# Substitutions in a nanobody against a Planctomycetaceae protein

The target was a gamma-butyrobetaine hydroxylase-like N-terminal domain-containing protein from Planctomycetaceae.

Target sequence: MDPTPVELKKLEGENALLIGWDDGQRRRYTYGELRKACPCVTCRNEKKQAAADPVKLPILTPLEAQPVQVDKMSLAGNYAYRITFSDGHNTGLFTFEHLRELGEVVE

Starting nanobody, numbered sequentially along the chain: QLQLVESGGGLVQAGGSMRLSCAASRNSDFLYMGWHRQAPGKQRELVAKIIIHRIDYADSVKGRFTISRDNTKNTVYLQMNSLKVEDTAVYYCAAFDLSELSEYWGQGTQVTVSS

The predicted pose of the binder on its target:
Amino acid sequence: MDPTPVELKKLEGENALLIGWDDGQRRRYTYGELRKACPCVTCRNEKKQAAADPVKLPILTPLEAQPVQVDKMSLAGNYAYRITFSDGHNTGLFTFEHLRELGEVVE
Amino acid sequence: QLQLVESGGGLVQAGGSMRLSCAASRNSDFLYMGWHRQAPGKQRELVAKIIIHRIDYADSVKGRFTISRDNTKNTVYLQMNSLKVEDTAVYYCAAFDLSELSEYWGQGTQVTVSS
């Protein structure tokens, strides 16, 4: 069975989400980790470009230079969240299976 | 902000049935929608919840209550059958709105089951 999120909470002051899963596991995800792990085509191309030219640094807009936040989320079918980040990025689909590979288990 | 409006509560005899409705004031993606209840002198407890497509029921209502949702209207229903006096409580609708990353609660509706 694919994992299903059953709890979602913004951890104010921590820049992180708490996701509780249907097996009872709770995981903490920093917004930075989520932003870095975004699987969309733009993010994949940036990672390919960085690997091909490791001295090339991205040019950040003032908004992108700020600590990233999660502004909102929506469901993609029964299997993923779409996450909108404060830097305007909103094209990544984070499958629930992928999210079980990210973050850290919390008590 | 998002508002949840319950309806359908009232007085019913033991063994009877009642249907509660809860309508959200706008369309949204909800992680969950569901019902909690609070009897006098007791803590609020989960009754039934739809999480994406998973449905959870409290053990005390399993087999008697059915939760369903009309996603087109952002409305969740609770069909309560074989009602018992111990089902008497204020029933609260709750929903987690992903667009606001927040949980919202209705004002509650009284359900009273008389013997």

All structures and binding outcomes described here were computed, and none was measured by experiment.

## 1. F96I

In the starting design, the first parent, binder F96 in CDR3 rested against target L8. With F96I, the candidate ranked far lower and gave no reliable model of the complex. Isoleucine is also hydrophobic, so the ring's reach or flat shape probably mattered.

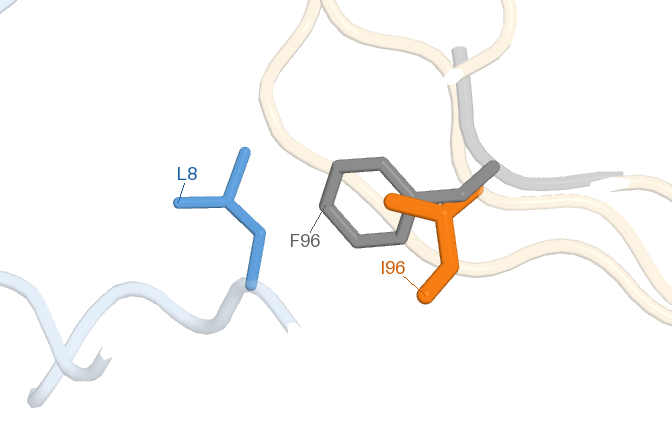
F96I beside target L8, with the old side chain in gray, the new one in orange and the target residue in blue. Here and below, any dashes link polar atoms that lie close in one sampled model; the text counts only contacts that most of the models share.

## 2. R54Y

R54Y replaced a CDR2 arginine that formed a salt bridge with target D22. Predicted affinity was essentially unchanged, and the parent was kept. The tyrosine only grazed target V6, suggesting that the lost bridge had contributed little, as is common when water competes for the charges.

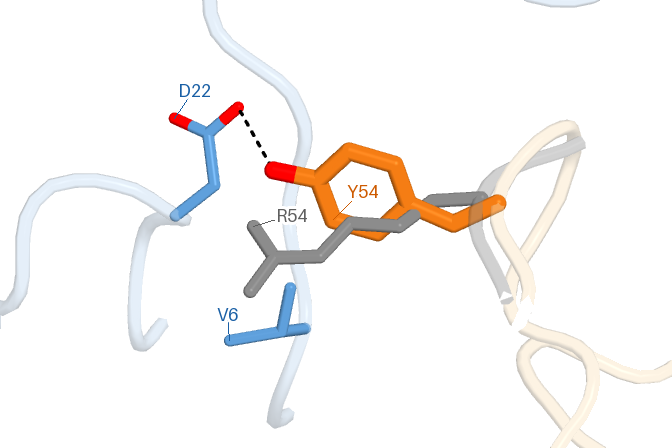
R54Y with target V6 and D22.

## 3. D29L+Y32T

Both substitutions lay in CDR1, where D29 touched target S74 and hydrogen-bonded to the backbone of target L75, while Y32 skimmed target V6. Predicted affinity decreased sharply, and the binder could not be placed with confidence. A leucine side chain cannot form that hydrogen bond, but either change could have been responsible.

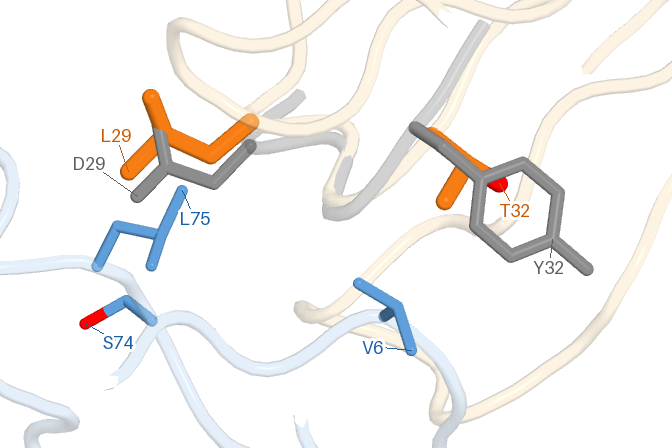
D29L+Y32T with target V6, S74 and L75.

## 4. Y32K+S99N

Y32K+S99N altered two marginal contacts: binder Y32 with target V6, and S99 in CDR3 with target D71, K72 and M73. The candidate ranked lower. N99 gained a hydrogen bond to the M73 backbone and K32 still brushed V6, but binder L31 lost its packing against target P5 and E7. The new bond apparently did not make up for the disturbance in CDR1.

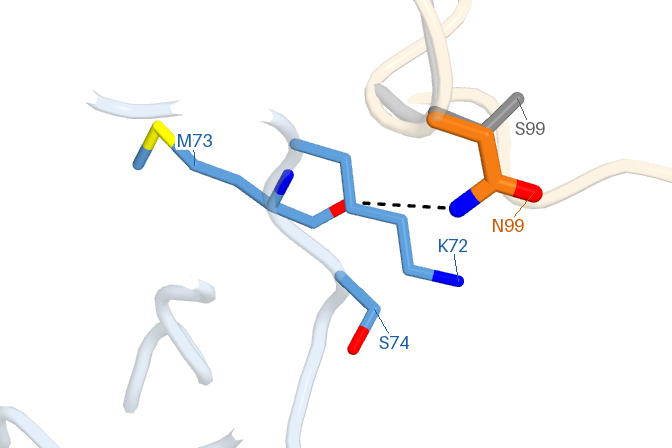
S99N with target K72, M73 and S74.

## 5. I52L+L98A

Binder I52 in CDR2 sat among target P5, L75, N78 and F96. Binder L98 in CDR3 lay against target M73, S74, L75 and Y81, with a main-chain hydrogen bond to M73. I52L+L98A ranked far lower and yielded no dependable complex. Two hydrophobic contacts had changed together, so their effects could not be separated.

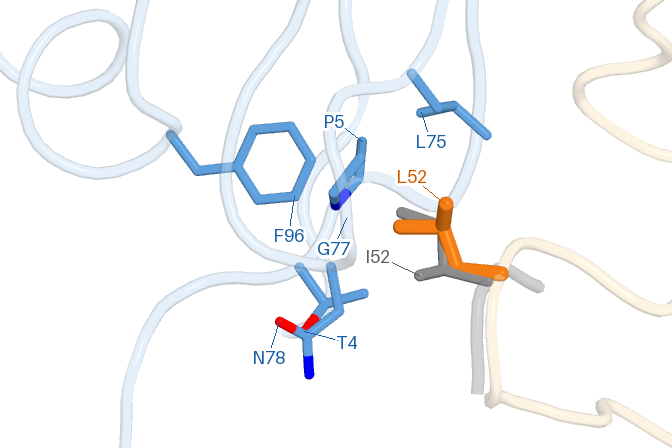
I52L with target P5, L75, N78 and F96.

## 6. L31I+L98Y

L31I+L98Y changed the CDR1 leucine that covered target P5, E7 and L8, along with the CDR3 leucine beside target L75 and Y81. A large decrease in predicted affinity followed, leaving the binding geometry uncertain. Tyrosine may have been too bulky at 98, or isoleucine's branching near the backbone may have fitted poorly at 31.

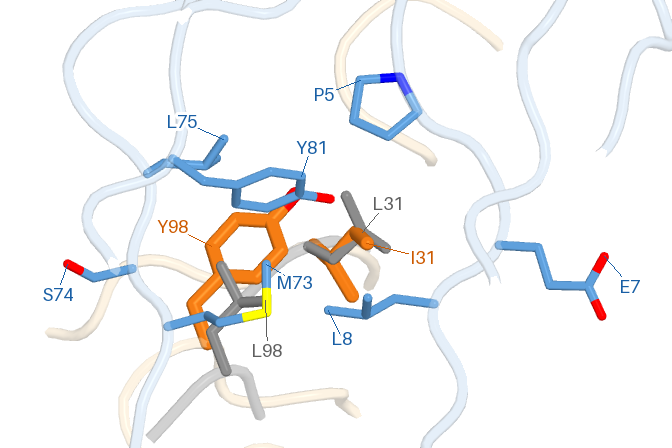
L31I+L98Y with target P5, E7, L8, M73, L75 and Y81.

## 7. Y32K

Y32K alone replaced the tyrosine that lightly touched target V6. Predicted affinity decreased. Lysine kept the faint contact and binder D29 gained packing against target L75, but binder L31 again lost contact with target P5 and E7. Y32K therefore sufficed to reproduce the loss seen in candidate 4, perhaps because the tyrosine helped position its neighbour.

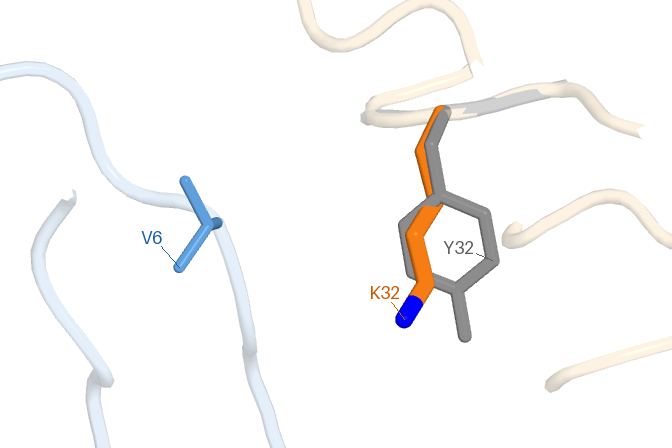
Y32K beside target V6.

## 8. S99A

S99A removed the hydroxyl from a serine at the fringe of target D71, K72 and M73. The candidate ranked about level with the parent and was not adopted. Alanine made the same glancing contacts, so the hydroxyl seemed dispensable.

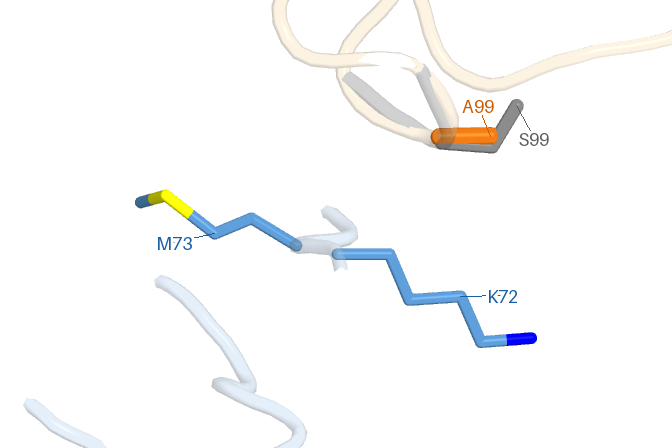
S99A with target K72 and M73.

## 9. L98A

L98A alone shortened the side chain that met target M73, S74, L75 and Y81. Predicted affinity decreased steeply, and no convincing complex emerged. Alanine can still form main-chain hydrogen bonds, so the likely cause was the missing hydrophobic bulk. This substitution was enough to account for candidate 5, leaving the effect of I52L unknown.

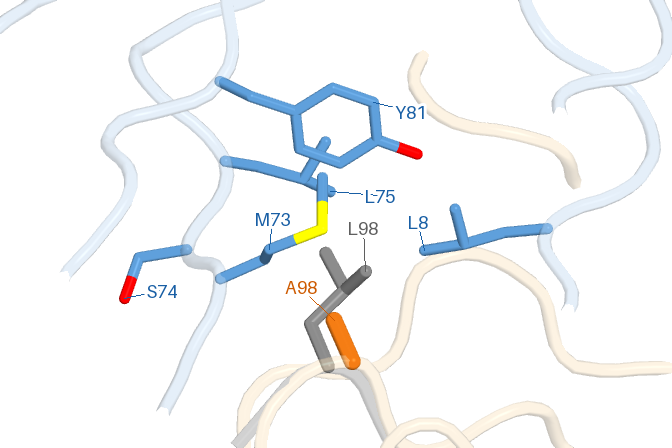
L98A with target L8, M73, S74, L75 and Y81.

## 10. D29E+L101I

D29E lengthened the acid beside target S74 and L75, while L101I reshaped a CDR3 residue touching target K10, V70, K72 and M73. The candidate ranked higher and became the parent.

E29 kept the hydrogen bond to the L75 backbone and added packing against that residue. I101 exchanged target V70 for L8, and binder L31 lost contact with target P5. Either substitution might have supplied the gain.

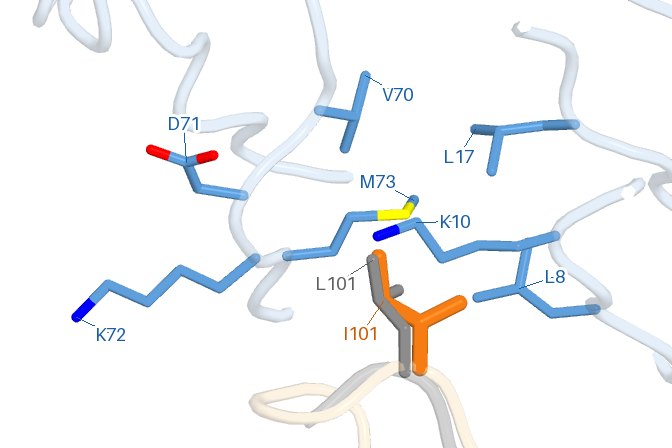
L101I with target L8, K10, V70, K72 and M73.

## 11. L98A+I101L

In the new parent, L98A+I101L trimmed the leucine beside target L75 and Y81 and reverted the isoleucine that reached target L8. The candidate ranked far lower, with no trustworthy bound arrangement. Given candidate 9, L98A probably caused much of the decline.

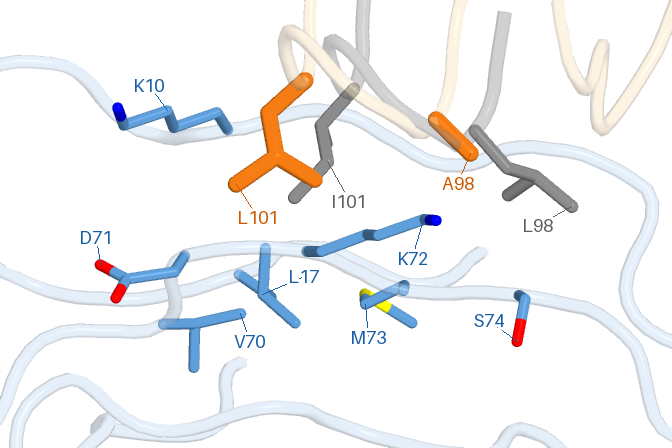
L98A+I101L with target K10, V70, K72, M73 and S74.

## 12. I101L

I101L alone kept E29 while replacing the isoleucine against target L8, K10, K72 and M73. Predicted affinity decreased. Leucine regained target V70 and gave up L8. Because the two side chains are isomers, the preference probably reflected shape, with isoleucine's branching better placed to meet L8.

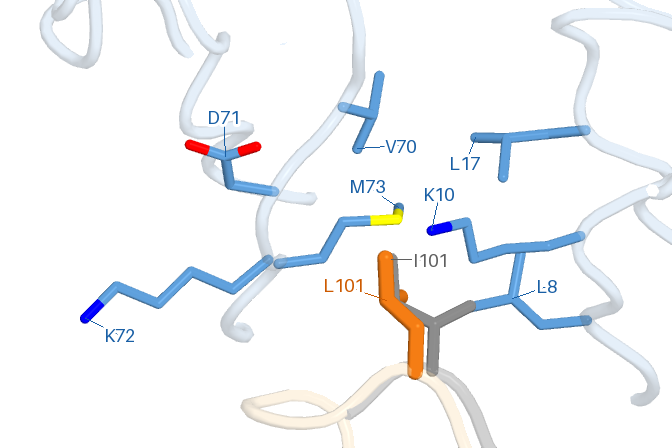
I101L with target L8, K10, V70, K72 and M73.

## 13. I101G

I101G removed the side chain lying among target L8, K10, K72 and M73. This candidate fell far below the parent and could not be docked reliably. Glycine presumably left the patch uncovered and may also have loosened CDR3.

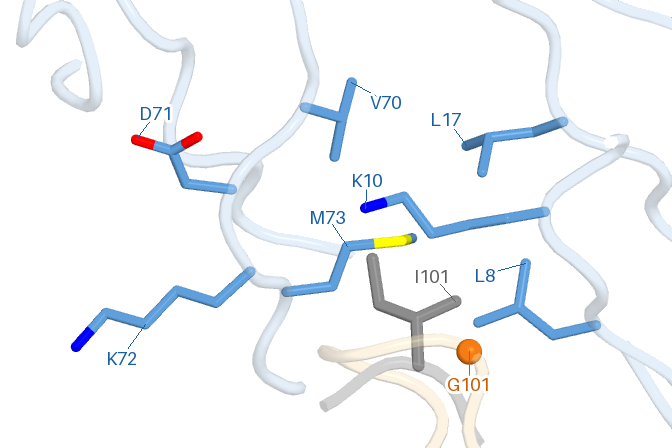
I101G laid onto the parent's pose, with target L8, K10, K72 and M73.

## 14. I101A

I101A left a methyl group where isoleucine had met the same target residues. Again predicted affinity decreased greatly, and the interface was unresolved. Since alanine lacks glycine's unusual flexibility, lost packing was the simpler explanation for both results.

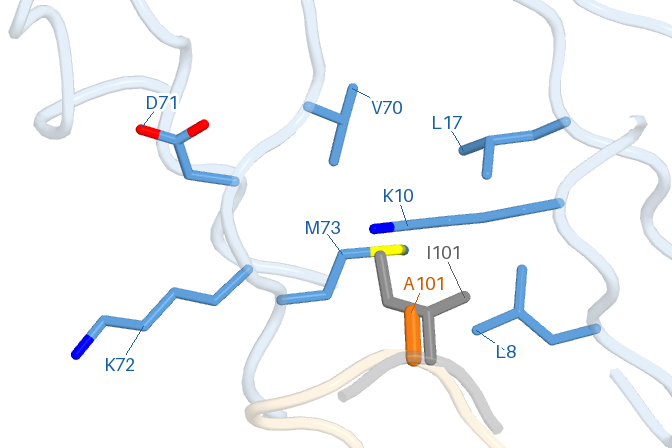
I101A with target L8, K10, K72 and M73.

## 15. I52V

I52V took one carbon from the CDR2 residue touching target P5, L75, N78 and F96. The candidate ranked lower. Valine retained N78 and picked up target T4, but lost the nonpolar partners P5, L75 and F96. Isoleucine's extra length seemed necessary to span them.

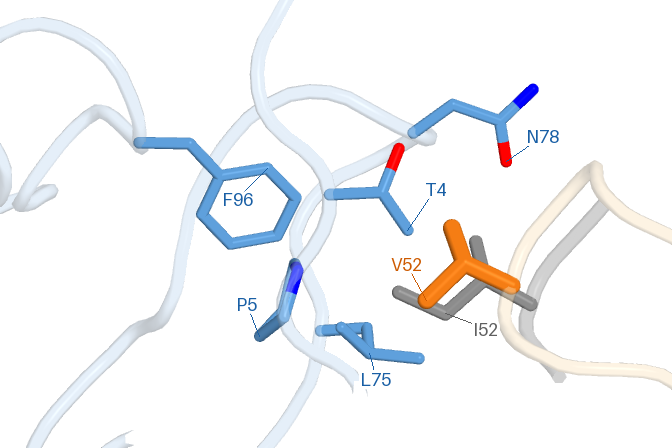
I52V with target T4, P5, L75, N78 and F96.

## 16. I101F

I101F introduced an aromatic ring where isoleucine contacted target L8, K10, K72 and M73. Predicted affinity decreased, though less than with glycine or alanine. Phenylalanine kept L8, K10 and M73 but lost K72. Reaching L8 was evidently not enough, and a compact branched chain probably fitted the whole patch better.

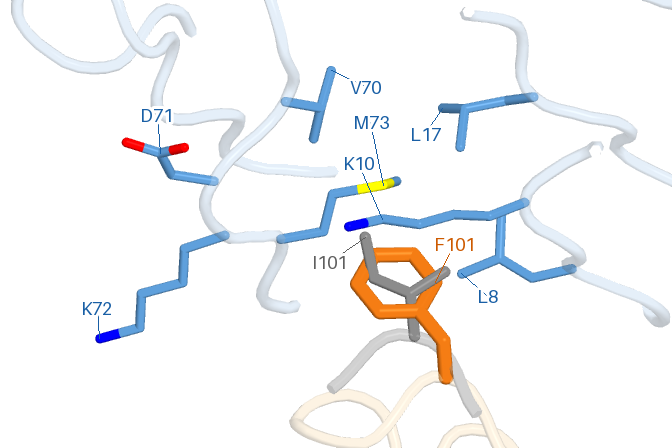
I101F with target L8, K10, K72 and M73.

## 17. I51W+I101V

I51W enlarged a CDR2 residue resting on target V6, and I101V shortened the isoleucine beside target L8 and M73. The pair ranked far lower and produced no credible binding mode. Crowding by tryptophan and reduced packing by valine were both plausible, but neither was tested alone.

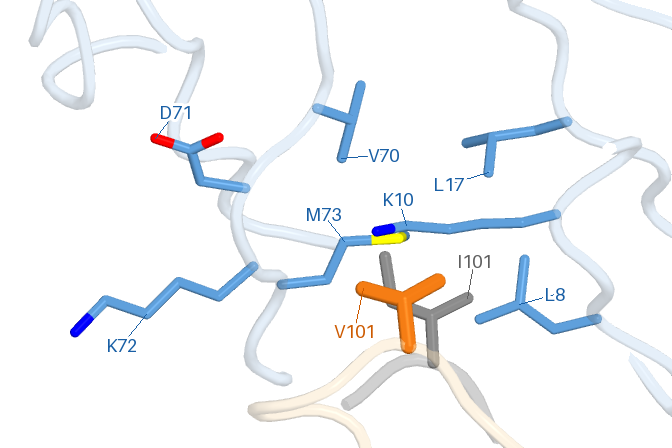
I101V with target L8, K10, K72 and M73.

## 18. E29D

E29D restored aspartate where glutamate lay against target S74 and L75 and hydrogen-bonded to the L75 backbone. Predicted affinity increased, and the candidate became the parent.

D29 kept the bond and the S74 contact but no longer packed against L75, while binder L31 regained target P5. The shorter acid may have let CDR1 sit more favorably. Together with candidate 12, this traced the gain in candidate 10 to L101I.

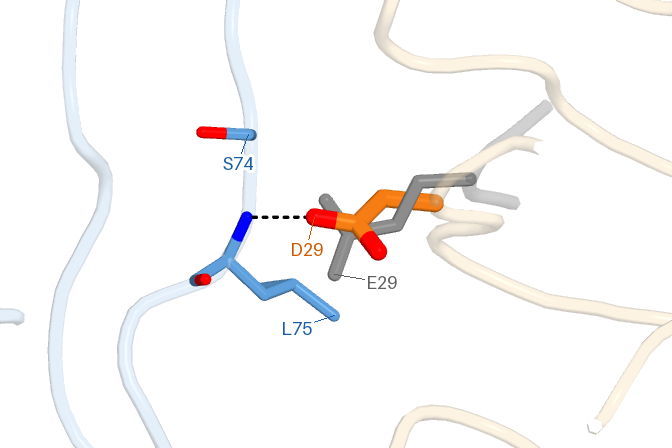
E29D with target S74 and L75.

## The final design and what the target favored

Candidate 18 was the best design overall: QLQLVESGGGLVQAGGSMRLSCAASRNSDFLYMGWHRQAPGKQRELVAKIIIHRIDYADSVKGRFTISRDNTKNTVYLQMNSLKVEDTAVYYCAAFDLSEISEYWGQGTQVTVSS

It differed from the start only by L101I, yet ranked far higher, and its interface was predicted with moderate confidence.

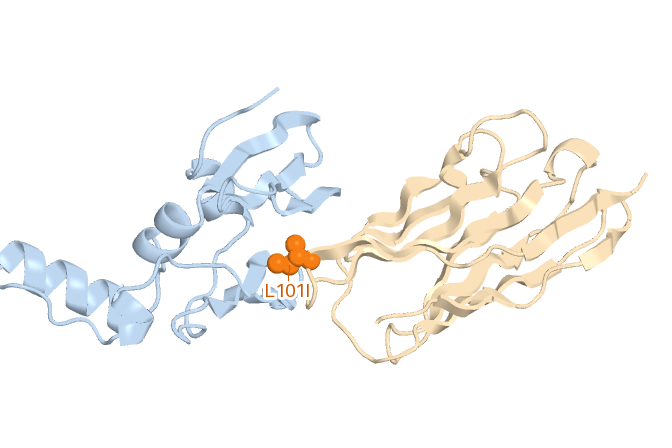
The final complex, with the target in pale blue, the binder in pale orange and the changed side chain, I101, as orange spheres.

The predictions favored closely fitting aliphatic side chains at three binder positions. These were leucine at 98 against target M73, S74, L75 and Y81; isoleucine at 101 against target L8, K10, K72 and M73; and isoleucine at 52 against target P5, L75, N78 and F96. Around them, the binder fared best with phenylalanine at 96, aspartate at 29 bonding to the target backbone, and tyrosine at 32, which appeared to support binder L31. The R54 salt bridge and S99 hydroxyl of the binder mattered little.

The changes to avoid, by these predictions, were shortening binder residues 52, 98 or 101, placing leucine or phenylalanine at 101, and making F96I, Y32K or D29E. Even among hydrophobic residues, this target appeared to select for length and branching.